# Fitting a nanobody to a DUF2849 protein, round by round

How can a binder grip a surface where acidic and basic side chains lie among hydrophobic patches and exposed backbone? Burying nonpolar groups is favorable, but burying a charge or a hydrogen-bonding group is costly unless it finds a partner. That is the problem posed by this site on a DUF2849 domain-containing protein from Chelatococcaceae.

Target sequence: MKRAAKGLSLQVVTANALVTGSVVFLTASGTWSRDIAHAQVAEDAATAEASLVCANRDVERDVVVEPYLIDVRREGAAVRPVLMRERIRAQGGPTIRENRTLVHAST

Starting nanobody (VHH): EVQLVESGGGLVQPGGSLRLSCAASGRTDSIYSMAWFRQAPGQEREFVAGINWRTGITLYADSVRGRFTNSRDNSKNTLYLQMNSLRAEDTAVYYCAADTRRRVYPSTRPRLYDYWGQGTLVTVSS

The predicted pose of the binder on its target:
């Protein structure tokens, strides 16, 4: 069953902190928090894309690894990922420690 | 649900070439990136090459850069890996993987890929 949000797509950027490997979420101030309640919630595609671009700058600065967008819902003041795997991850899921493979981007 | 089927593996001499194919079927509209990984006996799976399915941004492991080329055919939902100048150390089972997470660069980490094929064996030997 395809369950697109009913014309409204709420998204946050998540990644893993480079030093600790912890699951983190991009905040509105451009910092990273382990608490998804602090995440900037993008309410349209343009804002979500801009947030992902900002997150990739932090990859280049060795702050985080593997940033990506996830779908969320608001539940009162809480922010809850739509997918179960992302809800589990937001509760302190597995760290990512194998990010040292050297690669070259090509377009 | 996405299904991936690799083909094109075989036996080849050092310096030779092979082209691997990975046909994707099912919910292919959910794919954001695809990648090739390989695994030699007794080794961990290692990243070979990955591609952002929407933008075409491609990453290569340093060990294959300049020798391997990732490409795609959107009309056939098929990922290709052209492997040139093959060496004995390229001998491995090659796996195709698909990631449904929206990211700019394909991940180099196997555990971040949602779907996997069964693999195709490449043997480089005299």
């Amino acid at each position: 069953m395809k369950r697109a949000a009913k014309g409204l797509s709420l998204q946050v950027v998540t990644a893993n902190a480079l030093v600790t490997g912890s699951v983190v979420f991009l905040t509105a101030s451009g910092t990273w928090s382990r608490d998804i309640a602090h995440a900037q919630v993008a309410e349209d595609a343009a804002t979500a894309e801009a947030s992902l671009v900002c997150a990739n700058r932090d990859v280049e600065r060795d702050v985080v690894v593997e940033p990506y967008l996830i779908d969320v819902r608001r539940e009162g003041a809480a922010v809850r990922p739509v997918l179960m795997r992302e809800r589990i991850r937001a509760q302190g899921g597995p760290t990512i420690r194998e990010n040292r493979t050297l690669v070259h981007a090509s377009t | 649900e996405v299904q991936l089927v690799e083909s094109g593996g075989g036996l080849v001499q050092p310096g030779g070439s092979l082209r691997l194919s990975c046909a994707a079927s099912g919910r292919t509209d959910s794919i954001y990136s695809m990648a090739w990984f390989r695994q030699a006996p007794g080794q961990e799976r290692e990243f070979v090459a990955g591609i952002n399915w929407r933008t075409g941004i491609t990453l290569y492991a340093d060990s294959v850069r300049g020798r391997f080329t990732n490409s795609r055919d959107n009309s056939k939902n098929t990922l290709y890996l052209q492997m040139n100048s093959l060496r004995a150390e390229d001998t491995a089972v090659y796996y195709c993987a698909a990631d449904t997470r929206r990211r700019v660069y394909p991940s180099t980490r196997p555990r971040l890929y949602d779907y996997w094929g069964q693999g195709t064996l490449v043997t480089v030997s005299s």

All structures and binding outcomes here are computed, and none has been tested by experiment.

Numbering is sequential along each chain and follows no antibody scheme. Residues belong to the binder unless marked as the target's. At the start, CDR3 reaches target E66, Y68, R85 and the helix carrying target L52 and N56, while CDR2 and the framework meet the target's C-terminal tail. Each round mutates the best design so far.

Round 1. With R to Y at position 103 and Y to V at position 105, both in CDR3, the binder should bind less avidly than the starting design. R103 forms a salt bridge and a backbone hydrogen bond with target E66 and lies against target Y68, whereas Y105 only grazes the target. The variant has no reliable pose. Losing the charge is a plausible cause, though the mutations are not tested separately.

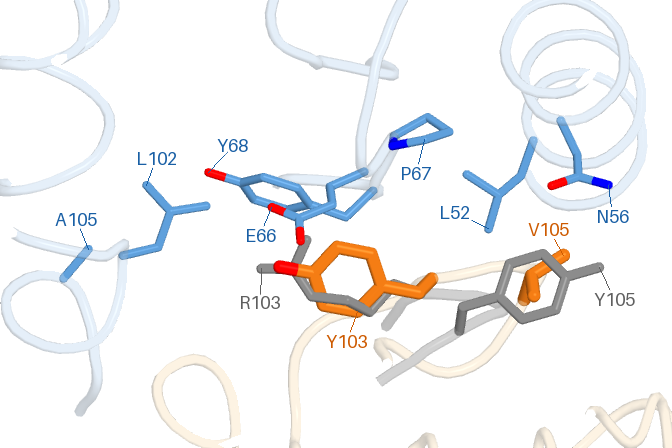
R to Y at position 103 and Y to V at position 105 near target N56, E66 and Y68, with old side chains gray, new ones orange and target residues blue. In every panel, a dashed line is a polar contact in that particular model; the text follows the consensus of the predictions, so the two can differ.

Round 2. Carrying L to M at position 59 and R to V at position 103, the binder is probably weaker than the starting design. L59, in CDR2, rests on target V103 and A105. Methionine stays nonpolar, but valine cannot replace arginine's salt bridge. Again no trustworthy pose emerges, and the shared loss of R103 suggests that it matters.

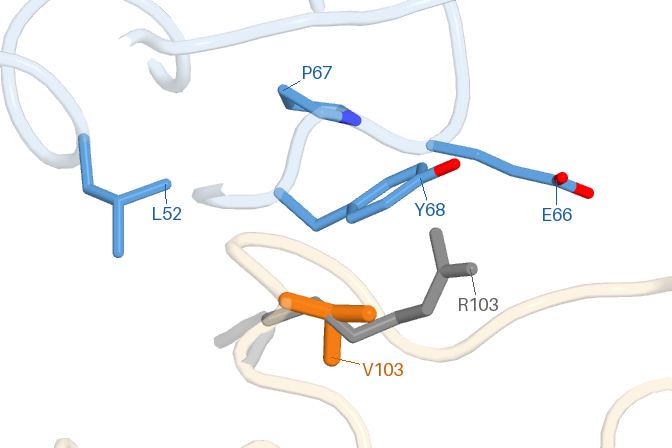
R to V at position 103, with target E66, P67 and Y68.

Round 3. The predicted verdict on G to N at position 56 and S to D at position 107 is detrimental. G56, in CDR2, hardly reaches the target's tail, while S107, in CDR3, hydrogen-bonds to target E66. Aspartate would put one negative charge beside another, which may be why the variant cannot be placed with confidence. The starting design stays.

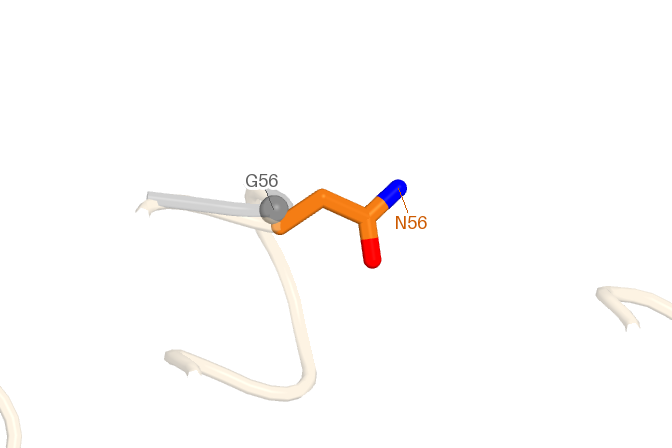
G to N at position 56, overlaid on the earlier pose, with no target residue near enough to draw.

Round 4. Were the binder to take on R to I at position 102 and V to L at position 104, the predicted result would be a large improvement in binding. I102 keeps the backbone hydrogen bond and packing that arginine had with target L69, and L104, like valine, sits against target L52 and N56. The partners are unchanged, and R101 even loses a salt bridge to target E86. A better fit to these leucine-bearing surfaces may explain the gain. Both CDR3 mutations are kept.

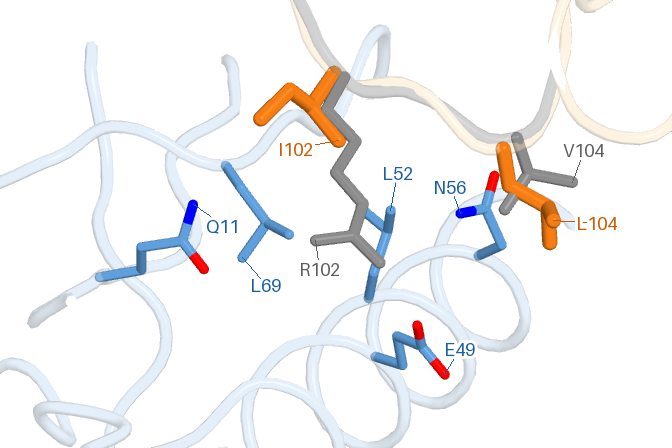
R to I at position 102 and V to L at position 104, with target L52, N56 and L69.

Round 5. With S to H at position 107, the binder should bind far less avidly than the best design so far. Histidine presses against target E66 without making serine's hydrogen bond. The pose shifts, and although L104 gains target V53, both the R103 salt bridge and the R109 packing with target E66 disappear. The ring seems too bulky for this spot.

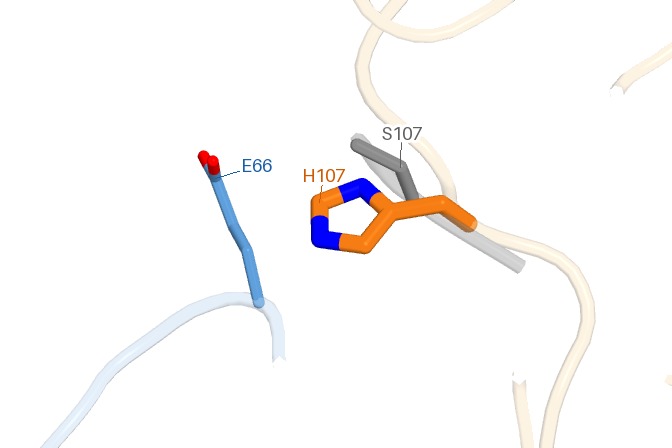
S to H at position 107, beside target E66.

Round 6. Carrying I to L at position 57 and L to Y at position 112, the binder is probably stronger than the best design so far. Position 57, in CDR2, only brushes target S106 either way, and Y112, in CDR3, takes over leucine's packing on target E66. R109 gives up its packing on that glutamate but gains hydrogen bonds to target T101 and the target N99 backbone, while R103 loses its backbone hydrogen bond. The benefit may therefore be indirect. Both mutations are carried forward.

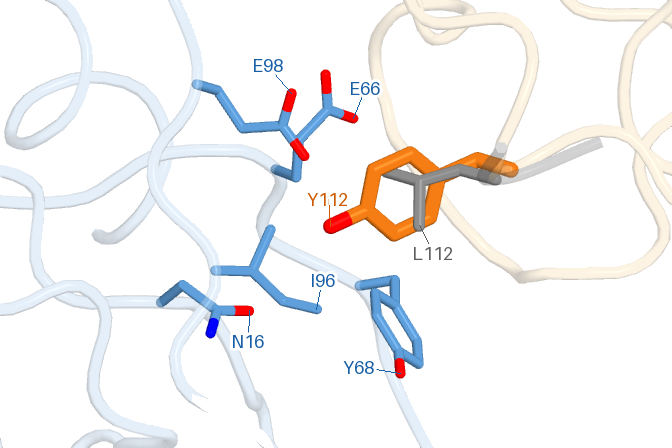
L to Y at position 112, with target E66, I96 and E98.

Round 7. For L to V at position 104 and Y to F at position 105, the computed effect on binding is detrimental. L104 by now touches target L52, V53 and N56, and the shorter valine misses target V53. Phenylalanine keeps tyrosine's contact with target N56. Reduced coverage of the helix is a likely contributor, though R109 also loses its hydrogen bond to target T101.

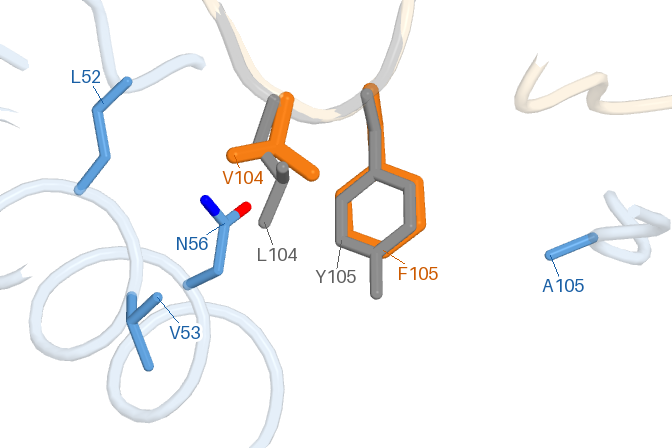
L to V at position 104 and Y to F at position 105, with target L52, V53 and N56.

Round 8. Introducing L to V at position 57 and R to Q at position 101 would bring a large predicted loss of binding. V57 loses an already faint contact. Q101, in CDR3, still lies against target Y68 and removes a positive charge near target R85, which might seem helpful. R109 again loses target T101, but the contacts do not explain so large a drop.

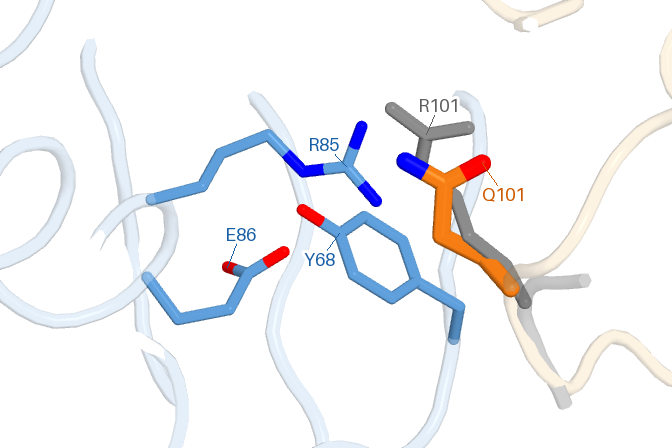
R to Q at position 101, with target Y68, R85 and E86.

Round 9. With T to S at position 58, the binder should bind about as avidly as the best design so far. This CDR2 residue pairs backbone to backbone with target S106, so threonine's methyl group appears dispensable. With nothing gained, T58 stays.

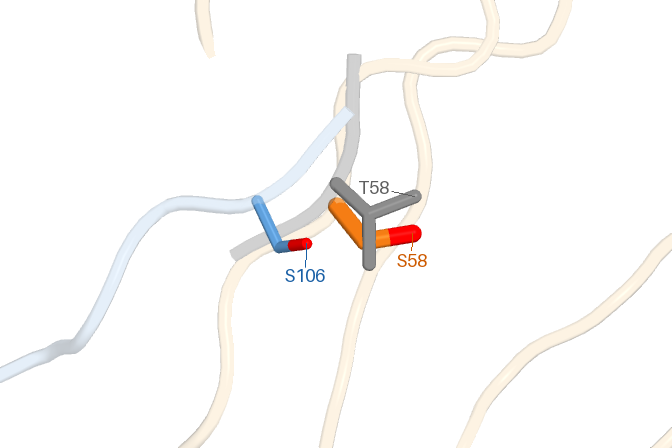
T to S at position 58, beside target S106.

Round 10. Carrying R to Y at position 101 and R to I at position 109, the binder is probably much weaker than the best design so far. Y101 keeps target Y68 and adds a hydrogen bond to target R85. I109 packs against target E66 and E98, but forfeits arginine's salt bridge to target E98 and its hydrogen bonds to target N99 and T101. The pose shifts. Nonpolar contact seems a poor substitute for that polar network.

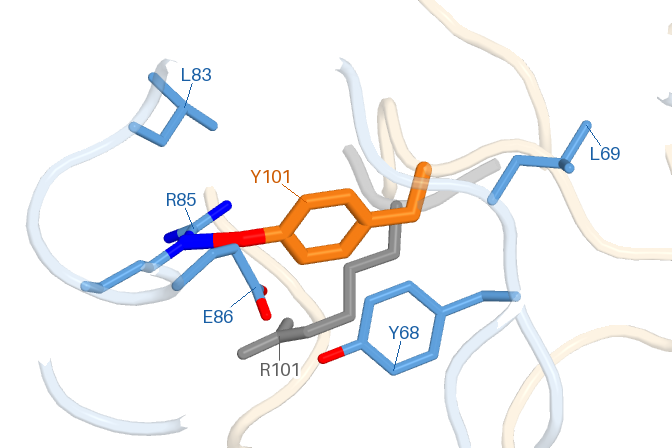
R to Y at position 101, with target Y68, R85 and E86.

Round 11. The predicted verdict on S to R at position 107 is strongly detrimental. Arginine could in principle pair with target E66, serine's partner, yet no dependable pose is found. Acidic, aromatic and basic replacements have now all fared worse, suggesting that the position needs something small and neutral.

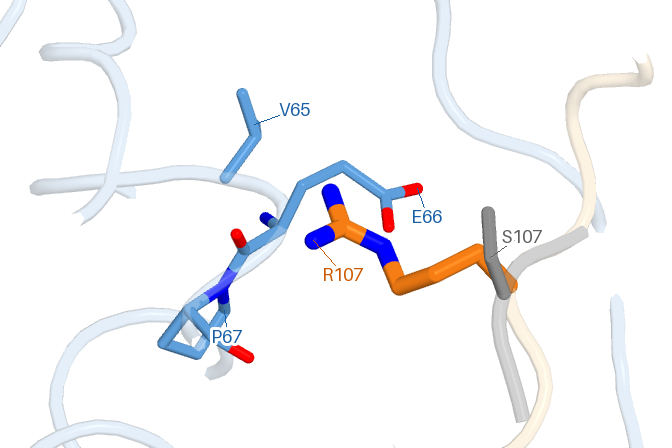
S to R at position 107, overlaid on the earlier pose, with target V65, E66 and P67.

Round 12. Were the binder to take on R to Y at position 103 and R to S at position 109, a large loss of binding would be expected. Together they remove the arginines that form salt bridges with target E66 and E98, respectively, and the pose becomes uncertain. These acids probably need positively charged partners.

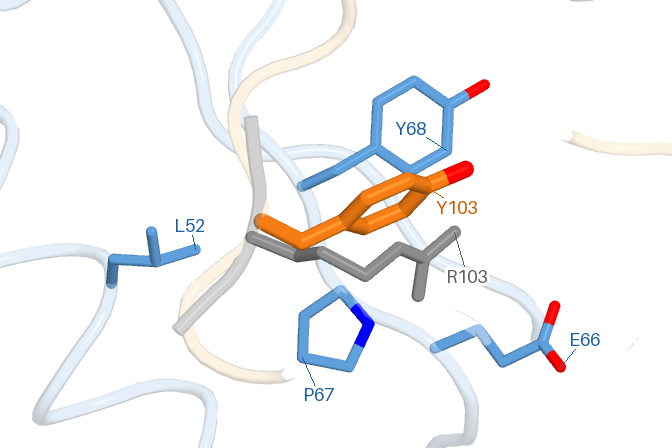
R to Y at position 103, with target E66, P67 and Y68.

Round 13. With T to I at position 108, the binder should bind more avidly than the best design so far. This CDR3 residue trades a hydrogen bond with target T101 for packing that covers both target T101 and V103. R109 regains its packing on target E66. In the framework, D62 moves from target L102 to target H104, while Y60 and R65 lose their contacts with that histidine. The added nonpolar contact apparently outweighs the losses, and this single mutation is kept.

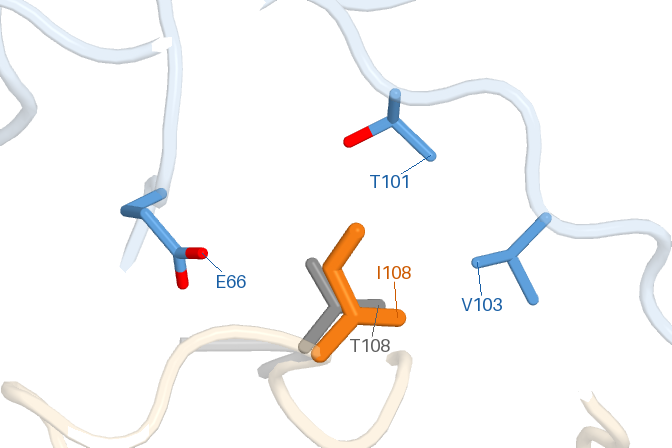
T to I at position 108, with target T101 and V103.

Round 14. Carrying L to V at position 104 and R to K at position 109, the binder is probably far weaker than the best design so far. V104 retains only target L52. R109 now bridges target E66 and E98 and hydrogen-bonds to the target N99 backbone, whereas lysine merely skims them. Charge alone seems insufficient without arginine's broad guanidinium group, although the valine may share the blame.

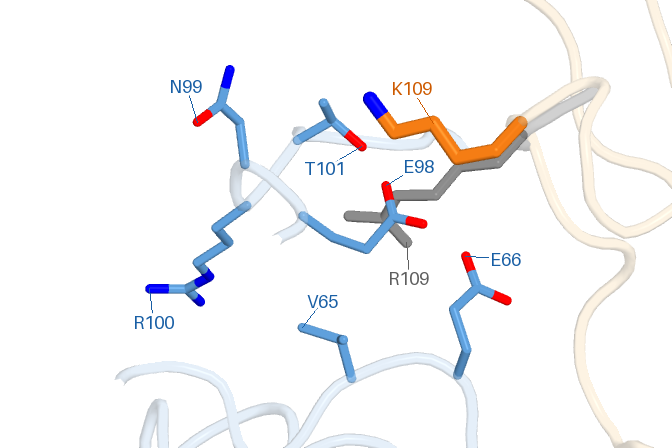
R to K at position 109, with target E66, E98, N99 and T101.

Round 15. For L to N at position 59 and R to H at position 101, the computed effect is strongly detrimental. Polar N59 loses leucine's contact with target A105, while H101 lies against target Y68 and R85. The pose shifts, and L57, D62 and L104 lose target T107, H104 and V53, respectively. Either mutation could be responsible.

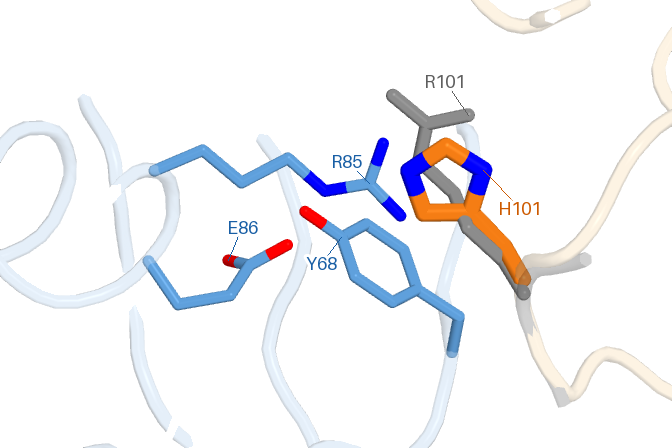
R to H at position 101, with target Y68, R85 and E86.

Round 16. Introducing L to A at position 59 and Y to R at position 105 would bring a predicted loss of binding. Alanine falls short of target A105, and R105 exchanges tyrosine's packing on target N56 for a salt bridge with target E60. L57 and D62 let go of the tail, and Y112 loses a hydrogen bond to target E98. The new ion pair apparently cannot compensate.

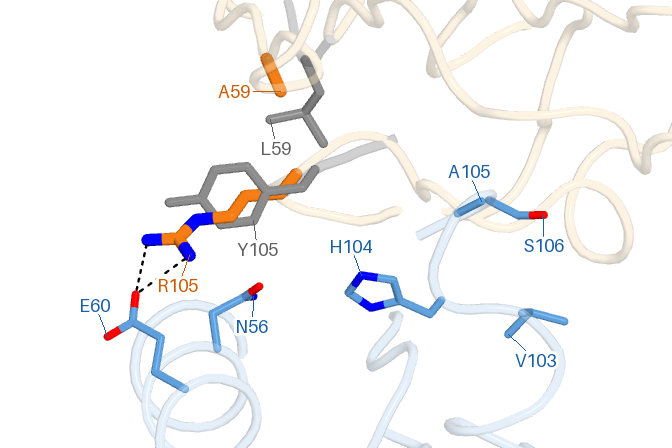
L to A at position 59 and Y to R at position 105, with target N56, E60 and A105.

The best design overall comes from round 13. It carries L57, I102, L104, I108 and Y112, has a confidently modelled interface, and is predicted to bind far better than the starting design.

Final sequence: EVQLVESGGGLVQPGGSLRLSCAASGRTDSIYSMAWFRQAPGQEREFVAGINWRTGLTLYADSVRGRFTNSRDNSKNTLYLQMNSLRAEDTAVYYCAADTRIRLYPSIRPRYYDYWGQGTLVTVSS

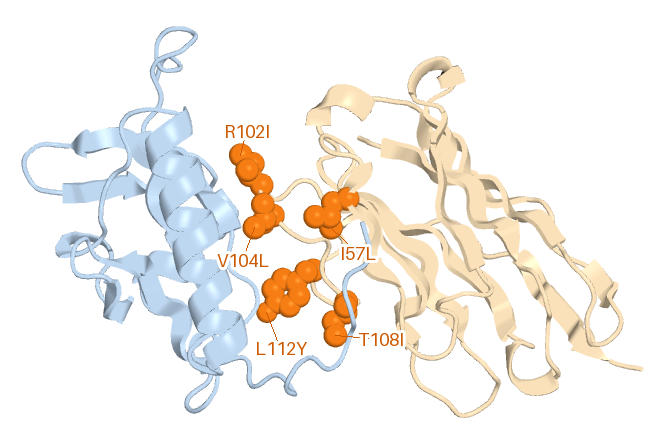
The final complex, with the target pale blue, the binder pale orange and the side chains that differ from the start as orange spheres.

What does this target want? The predictions favor an interface carried by CDR3, with a polar center on target E66 and E98: arginines at positions 103 and 109 and a small hydrogen-bonding serine at 107. R111 and Y112 also engage target E98, and D114 pairs with target R85, though 111 and 114 are never varied.

Around that center, the predictions favor sizeable hydrophobic side chains: I102 on target L69, L104 on the helix at target L52 and V53, I108 on target T101 and V103, and L59 on target A105. Of these, only I108 is tested alone. Position 58 accepts serine or threonine.

They disfavor bulk or charge at 107, replacing R103 or R109 (even with lysine at 109), and shortening L59 or L104. R101 also looks worth keeping despite nearby target R85, since every variant replacing it fares much worse, although each carries a second mutation.